Q: The target is a BRCT domain-containing protein from Bacillaceae, with the sequence: MKENHSIAGKNFVITGRLSKTRREVASEIIANGGNMMGAVTAKTDYLIIGQRFGNTKTSAAFRHGTYTITEDELYKMIEKEY

The starting nanobody, numbered sequentially along its chain, is: QVQLQESGGGSVQAGGSLRLSCVASGSTSSILSTDWYRQAPGKQRELVAGINYLGYTYYGDFVKGRFTISRDNAKNTVYLQMDSLKPEDTAVYYCAALTLLPSRRLTYYWGHGTQVTVSS

Modelled complex:
Amino acid sequence: MKENHSIAGKNFVITGRLSKTRREVASEIIANGGNMMGAVTAKTDYLIIGQRFGNTKTSAAFRHGTYTITEDELYKMIEKEY
Amino acid sequence: QVQLQESGGGSVQAGGSLRLSCVASGSTSSILSTDWYRQAPGKQRELVAGINYLGYTYYGDFVKGRFTISRDNAKNTVYLQMDSLKPEDTAVYYCAALTLLPSRRLTYYWGHGTQVTVSS
């Protein structure tokens, strides 16, 4: 059984609009062993930025030192074999 | 590294207009958004407006349609058009670039600020 080490056990927050729906993206993250969060906290591993992101989640990500990735970068992580 | 240079501040009577400019140089392709903040004496710095790298804009609640942020990508310049100015808008206005570092962490680079003074 292959594990996705880039996703499994990691906490994700989405800000802005993605090409896929938030529900669809969340399902793919969960299927790979990741977790979805509604807000950026100290526990958040990745902020996924889409379009129309404003200041709220990005400023929190700055304060917490959260890694920031694009939708394309997320799907490269999902596609990556460990 | 990103460097920011503000210009366009000054004194104006209430009801007047000013246009602030923020020119970015350095690693500008890493900028996720460019914001204007302001700080009046004795107050905390507050968000005025911002524009992200895809062109989405956002404003502080106090702006109420009086200010407009825009960008000229050819000049690496972000503008803040300020109309219907009030004495309460008197502050130092700072340009800030939210930047994605190679480490995938975020940081801000700040300009030195430009004074806006609105007299009644």

A: All structures and binding outcomes here are computed predictions, not measurements.

Q: Does Leu106→His, in the binder's CDR3, damage predicted binding?

A: It does, severely. Leu106 rests against the target's Thr58, Ala61, Phe62 and Thr68, and with histidine the binder cannot be placed reliably. A polar ring probably suits this largely nonpolar patch poorly. The starting sequence remains the working design.

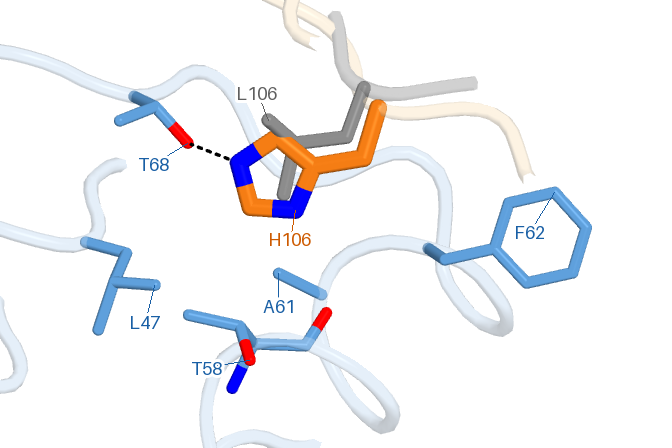
Leu106→His near the target's Thr58, Ala61, Phe62 and Thr68, with the old side chain gray, the new one orange and target residues blue. Only one of the repeated predictions is pictured each time, with dashes for its possible hydrogen bonds; the text counts only contacts that most of the models share.

Q: Good or bad for binding: Tyr53→Thr with Tyr58→Arg, both in CDR2?

A: Very bad, in the prediction. The binder's Tyr53 lies against the target's Phe53, and its Tyr58 covers the target's Gly54 and Asn55. With both rings gone, no dependable binding mode emerges, though this round cannot divide the blame.

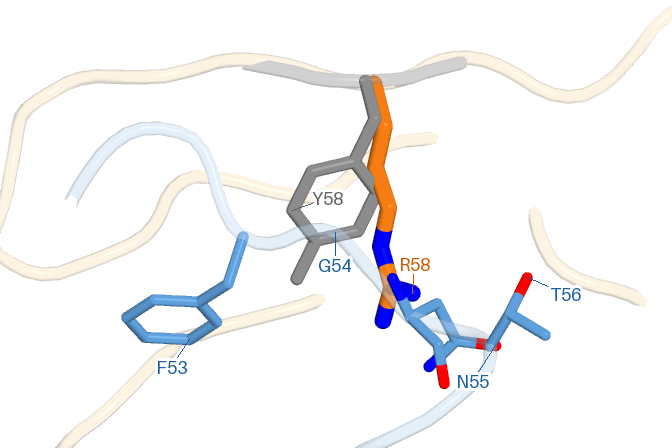
Tyr58→Arg near the target's Phe53, Gly54, Asn55 and Thr56, with the variant laid onto the earlier pose.

Q: Does Tyr53→Leu, with Tyr108→Glu in CDR3, make the binder stick better?

A: No, predicted binding is far worse, and the binder's position becomes uncertain. These tyrosines meet the target's Phe53 and Phe62 respectively. Leucine offers no flat face and glutamate brings charge to a nonpolar ring, so either could be responsible.

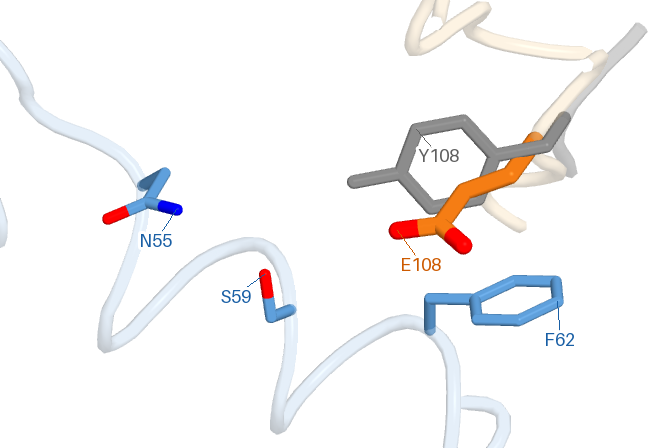
Tyr108→Glu near the target's Asn55, Ser59 and Phe62.

Q: How does Thr107→Phe, in CDR3, affect the bound state?

A: The modelled bound state is destabilised. Threonine only grazes the target's Phe62, and phenylalanine does no more. The added bulk gains nothing, but the contacts do not explain the decline.

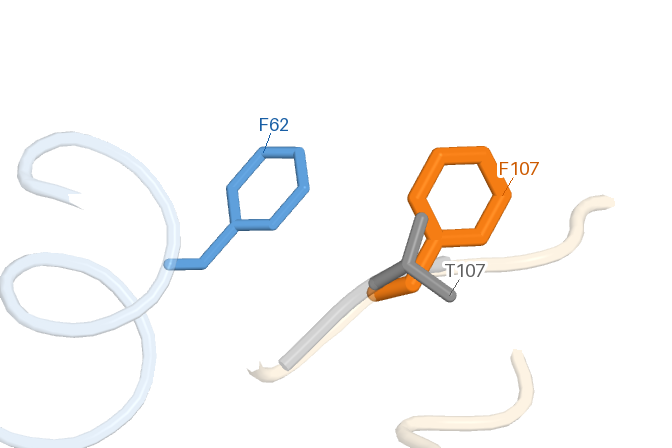
Thr107→Phe near the target's Phe62.

Q: Characterise the binding outcome of Arg104→Ile, in CDR3.

A: Greatly impaired binding is predicted. Arg104 leans on the target's Tyr67, hydrogen-bonds to the backbone of Thr68, including through its own backbone, and forms a salt bridge with Glu73. Isoleucine leaves no trustworthy placement. It removes the charge, and its branching next to the main chain may also disturb the loop.

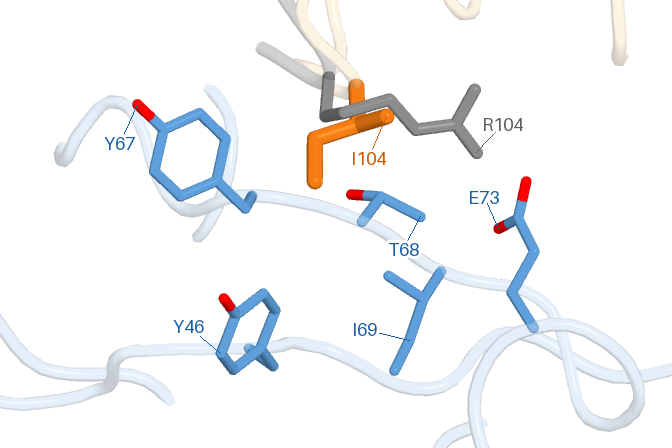
Arg104→Ile near the target's Tyr67, Thr68, Ile69 and Glu73.

Q: Does Tyr53→Ile compromise binding relative to the working design?

A: Yes, the prediction is weaker. Tyrosine reaches the target's Phe53, whereas isoleucine holds no lasting contact, suggesting that hydrophobicity without the ring's reach is insufficient. The binder's Leu32 also leaves the target's Ile49, although its Tyr108 gains a hydrogen bond to the target's Asn55.

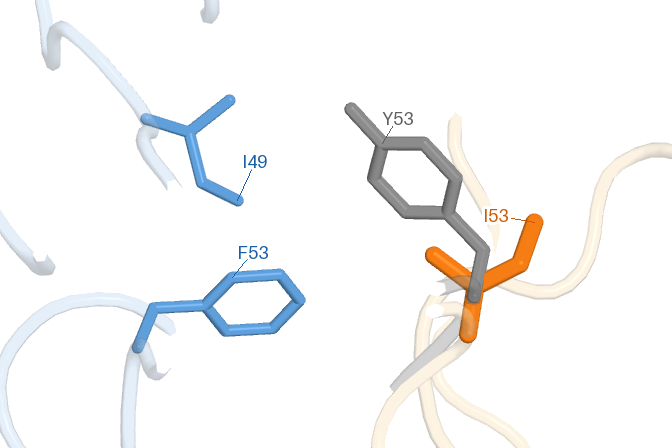
Tyr53→Ile near the target's Ile49 and Phe53.

Q: Assess whether Tyr58→Arg on its own damages binding.

A: It does; predicted binding suffers greatly. The binder adopts a different pose, in which the arginine touches the target's Phe62 and hydrogen-bonds to its backbone, far from the tyrosine's role on Gly54 and Asn55. A flat ring probably fits over that glycine better than a flexible, charged chain. This substitution could alone account for the earlier result with Tyr53→Thr.

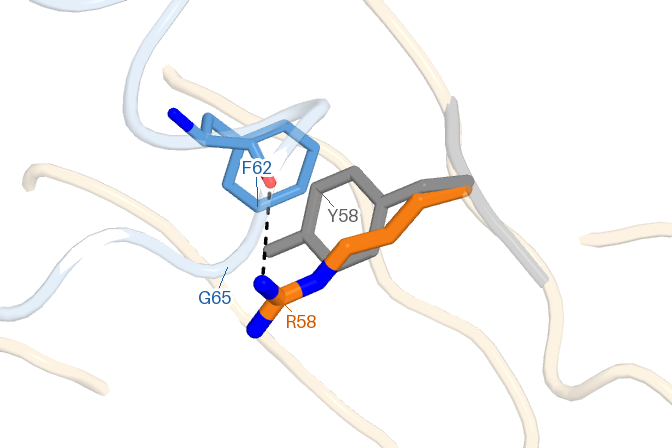
Tyr58→Arg near the target's Phe62 and Gly65, with the old binder laid onto the new pose.

Q: Is Leu54→His in CDR2, together with Arg104→Gly, good or bad for binding?

A: Good, according to the prediction, and this becomes the working design. Histidine touches the target's Gln51 as leucine did. Glycine gives up the target's Tyr67 and Glu73 but keeps the backbone pairing with Thr68. The binder's Arg105 gains a hydrogen bond to that Tyr67, while its Leu106 leaves the target's Thr58. Neither substitution can be credited alone, but the salt bridge appears dispensable here, so lost charge may not be the whole explanation for isoleucine at 104.

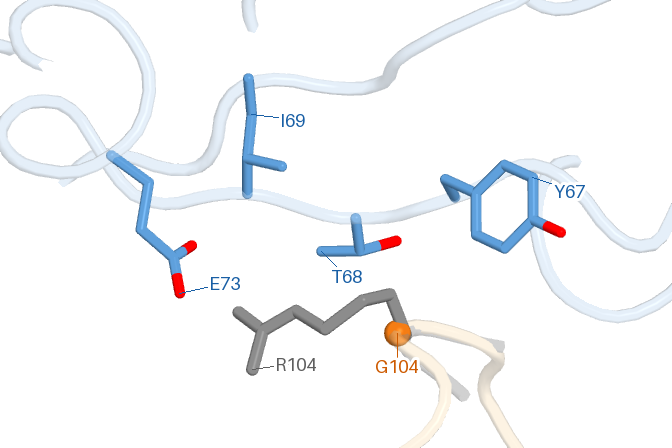
Arg104→Gly near the target's Tyr67, Thr68, Ile69 and Glu73.

Q: Do Tyr56→Asn, in CDR2, and Tyr108→Pro improve the binder's grip?

A: No, expected binding falls sharply, with no credible arrangement of the complex. Tyr56 lies along the target's Arg52 and Phe53, and Tyr108 against its Phe62. Both replacements are much smaller, and proline also restricts the backbone; their effects cannot be separated.

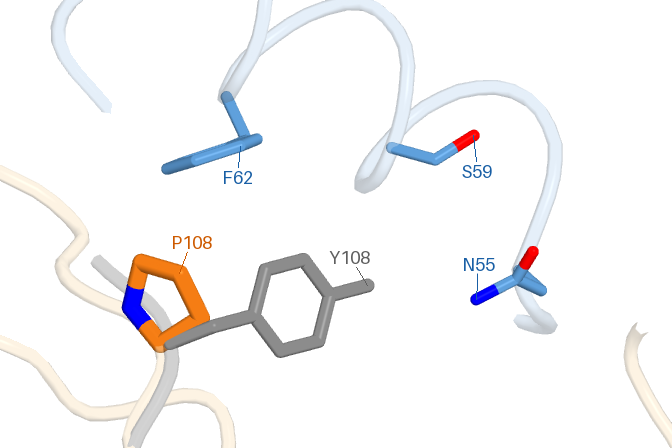
Tyr108→Pro near the target's Asn55, Ser59 and Phe62, with the variant laid onto the earlier pose.

Q: What is the impact of Leu106→Asn with Tyr108→Phe on the bound state?

A: It is predicted to be less stable. Phenylalanine keeps the contact with the target's Phe62. Asparagine also touches Phe62 and hydrogen-bonds to its backbone and to the target's Thr68, but gives up Ala61. The binder's Leu32, Leu100 and Arg105 lose interactions too, while its Thr107 settles against Phe62. The new hydrogen bonds may not repay the lost nonpolar packing, though the missing hydroxyl at 108 could also matter.

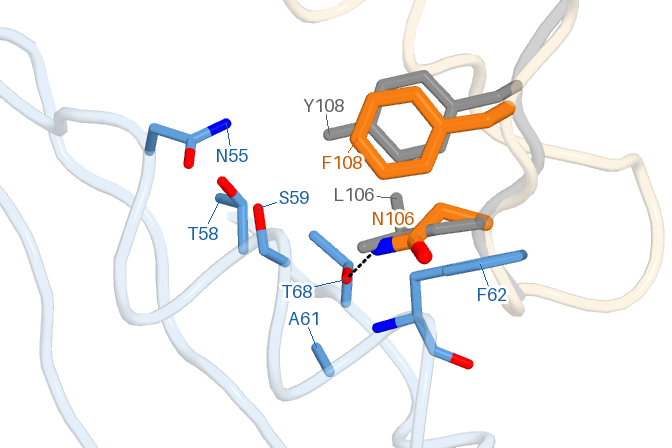
Leu106→Asn and Tyr108→Phe near the target's Asn55, Thr58, Ala61, Phe62 and Thr68.

Q: What is the binding outcome of Gly104→Arg with Arg105→Lys, both in CDR3?

A: Improved binding is predicted, and both enter the working design. Arg104 recovers its contact with the target's Tyr67, its further bonding to the Thr68 backbone and its salt bridge to Glu73. Lys105 still lies against the target's Gly65 and Tyr67, without arginine's hydrogen bonds to them, and the binder's Leu106 regains the target's Thr58. The restored interactions plausibly help, but neither substitution is isolated.

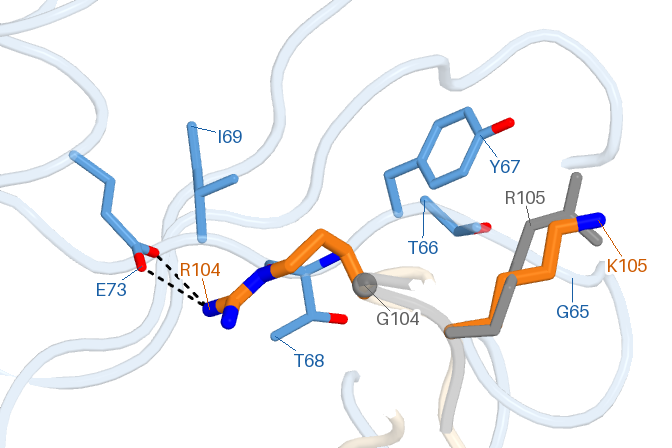
Gly104→Arg and Arg105→Lys near the target's Gly65, Tyr67, Thr68 and Glu73.

Q: Do Tyr56→Leu and Arg104→Asn compromise binding against that working design?

A: Yes, heavily, in the prediction. Leucine keeps the target's Arg52 but loses Phe53. Asparagine still bonds to the target's Thr68 backbone, but leaves Tyr67 and makes only a hydrogen bond to Glu73. The binder's Asp35 and Leu47 both lose the target's Asn55, its Leu32 shifts from the target's Ile49 to Phe53, and its Lys105 gains a bond to the target's Gly65 backbone. The disturbance is widespread, and either substitution could cause it.

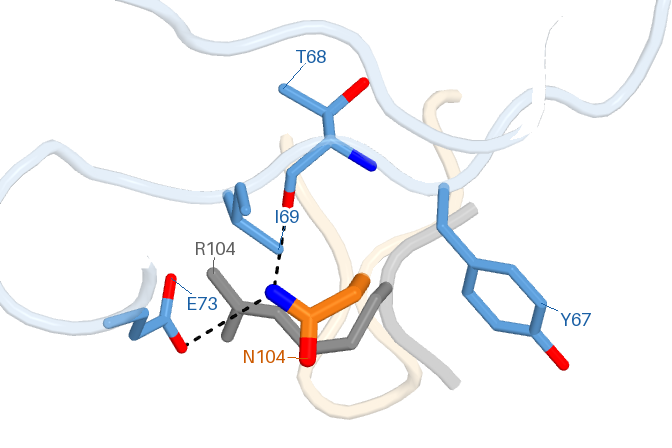
Arg104→Asn near the target's Tyr67, Thr68, Ile69 and Glu73.

Q: Assess whether His54→Asp damages binding.

A: It doesn't; predicted binding improves, and Asp54 joins the working design. Aspartate keeps histidine's contact with the target's Gln51 and adds a hydrogen bond to the backbone of Arg52. A short hydrogen-bond acceptor seems well suited to this target loop. The gain comes despite the binder's Leu32 slipping from the target's Ile49.

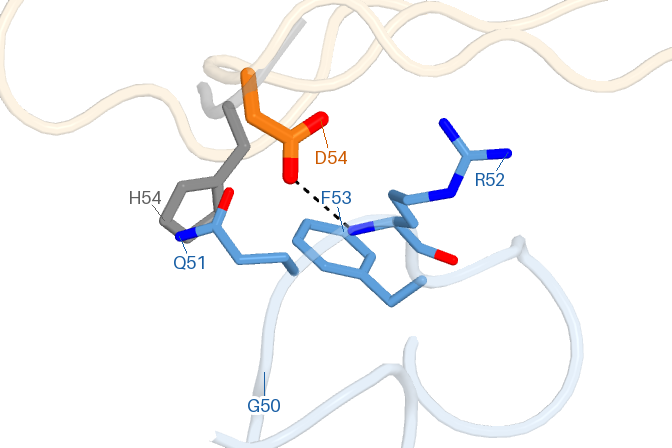
His54→Asp near the target's Gly50, Gln51, Arg52 and Phe53.

Q: Good or bad for binding: Tyr58→Ser with Tyr108→Pro?

A: The prediction is very bad. Serine loses the target's Gly54 and Asn55, while proline still touches Phe62. The binder's Asp35 lets go of the target's Asn55, and its Tyr56 leaves the target's Phe53, which the binder's Ser33 now meets. Losing the ring at 58 may loosen this region, but proline could contribute too.

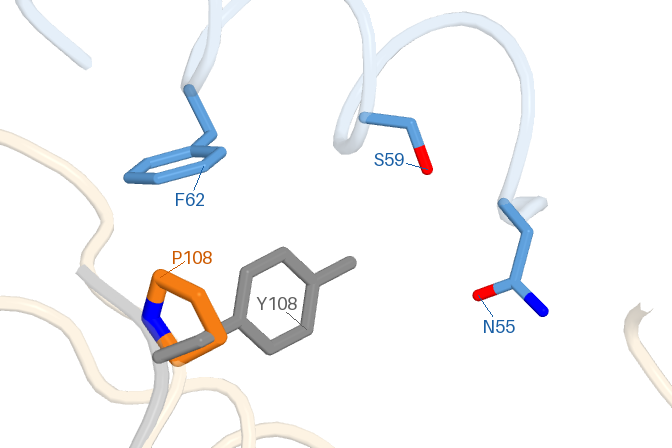
Tyr108→Pro near the target's Asn55, Ser59 and Phe62.

Q: Does Leu32→Phe, in CDR1, with Tyr108→Glu make the binder stick better?

A: No, modelled binding is much worse. Phenylalanine sits against the target's Ile49 and Phe53, which leucine only brushes. Glutamate stays beside the target's Phe62, and the binder's Leu106 loses the target's Thr68. Charge against that ring is a plausible cost, but the extra bulk at 32 cannot be cleared.

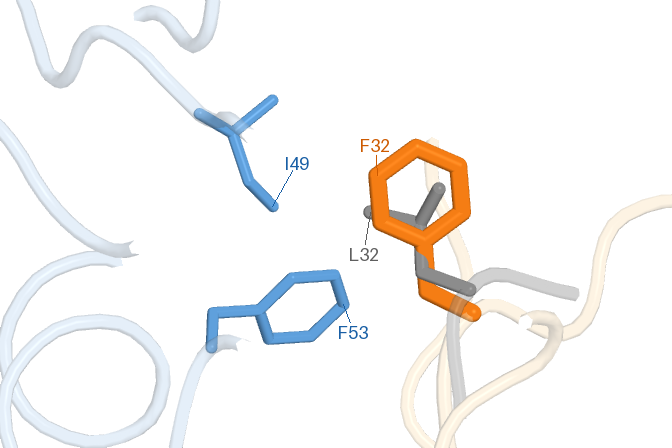
Leu32→Phe near the target's Ile49 and Phe53.

Q: How would you characterise the effect of Tyr56→Phe on the bound state?

A: Its predicted stability is about the same, so the working design keeps tyrosine. Phenylalanine makes the same contacts with the target's Arg52 and Phe53, suggesting that the ring does the work and the hydroxyl adds little.

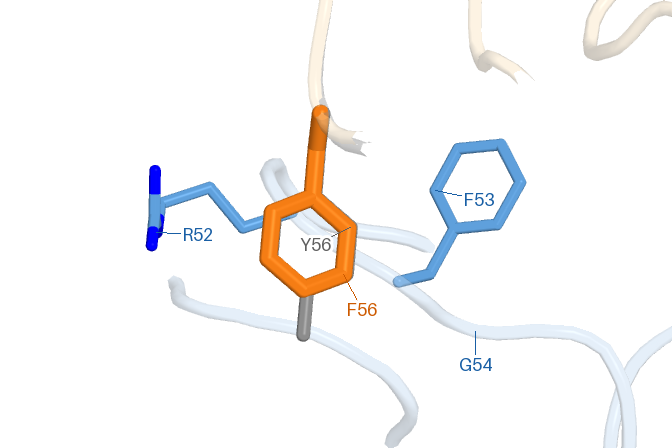
Tyr56→Phe near the target's Arg52, Phe53 and Gly54.

Q: Characterise the binding outcome of Tyr56→Gln with Leu106→His.

A: Binding is predicted to be severely impaired, and the binder's placement is unreliable. Glutamine removes the ring beside the target's Arg52 and Phe53, while histidine replaces the leucine against its Thr58, Phe62 and Thr68. That histidine is very harmful alone in the first round, so little can be concluded about glutamine.

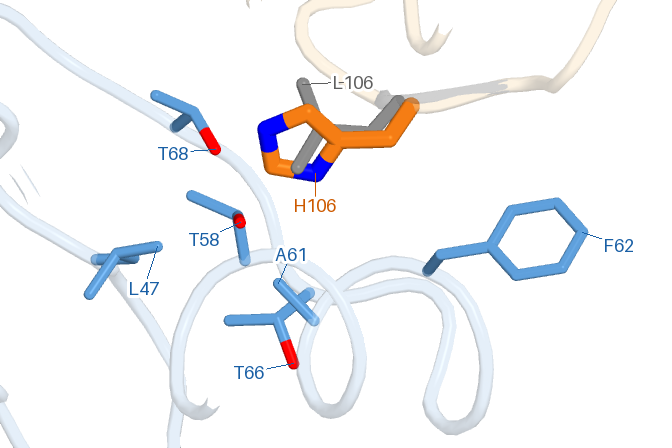
Leu106→His near the target's Thr58, Ala61, Phe62 and Thr68.

Q: Does Asp35→Phe, in CDR1, with Arg104→Pro compromise binding relative to the working design?

A: Yes, by a wide predicted margin. Phenylalanine touches the target's Asn55 but cannot hydrogen-bond to it as aspartate does. The binder's framework residues Tyr37 and Leu47 lose that Asn55, and its Tyr58 loses the target's Gly54, although Leu32 regains the target's Ile49. Proline keeps the backbone pairing with the target's Thr68 and touches Tyr67, but forfeits the Glu73 salt bridge. Crowding around Asn55 is plausible, though proline may share the blame.

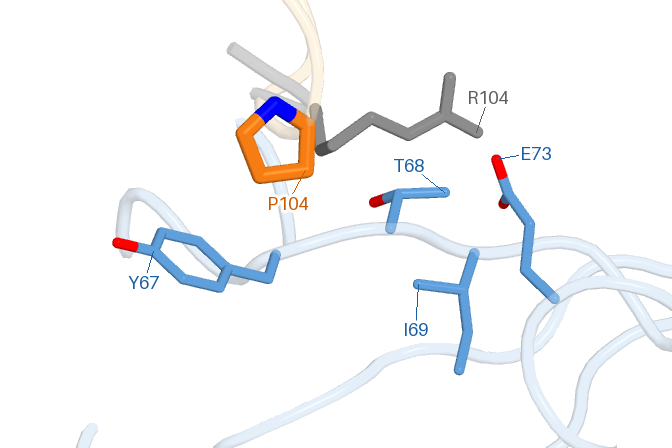
Arg104→Pro near the target's Tyr67, Thr68, Ile69 and Glu73.

Q: Which design is best overall?

A: The one carrying Leu54→Asp and Arg105→Lys relative to the start. It is predicted to bind far better, with a confidently modelled interface. Its sequence is: QVQLQESGGGSVQAGGSLRLSCVASGSTSSILSTDWYRQAPGKQRELVAGINYDGYTYYGDFVKGRFTISRDNAKNTVYLQMDSLKPEDTAVYYCAALTLLPSRKLTYYWGHGTQVTVSS

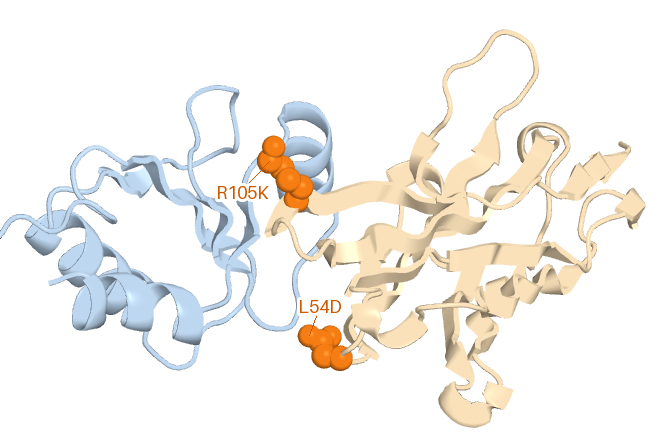
The final complex, with the target pale blue, the binder pale orange and the side chains that differ from the start as orange spheres.

Q: What does this target want from a binder?

A: Along the target's Gln51 to Asn55 stretch, the predictions favor aromatic rings at binder positions 53, 56 and 58, with tyrosine or phenylalanine serving at 56. They favor aspartate at 54, bonding to the target's Arg52 backbone, and the best design also holds the target's Phe53 backbone through Asn52. Around the target's Asn55, they favor keeping the binder's hydrogen-bonding Asp35 and Tyr37, with Leu47 alongside.

In CDR3, they favor leucine at 106 against the target's Thr58, Phe62 and Thr68, flanked by the untested Leu98 and Leu100. Tyrosine at 108 is also favored, although it is never changed alone. Position 104 pairs with the target's Thr68 backbone, and the best design has arginine there, reaching Glu73, with lysine at 105 against the target's Gly65 and Tyr67.

The predictions argue against isoleucine at 53 or 104, arginine at 58, histidine at 106 and phenylalanine at 107. On evidence from paired substitutions only, they also disfavor non-aromatic residues at 56, asparagine at 106, glutamate or proline at 108, and added bulk at 32 or 35.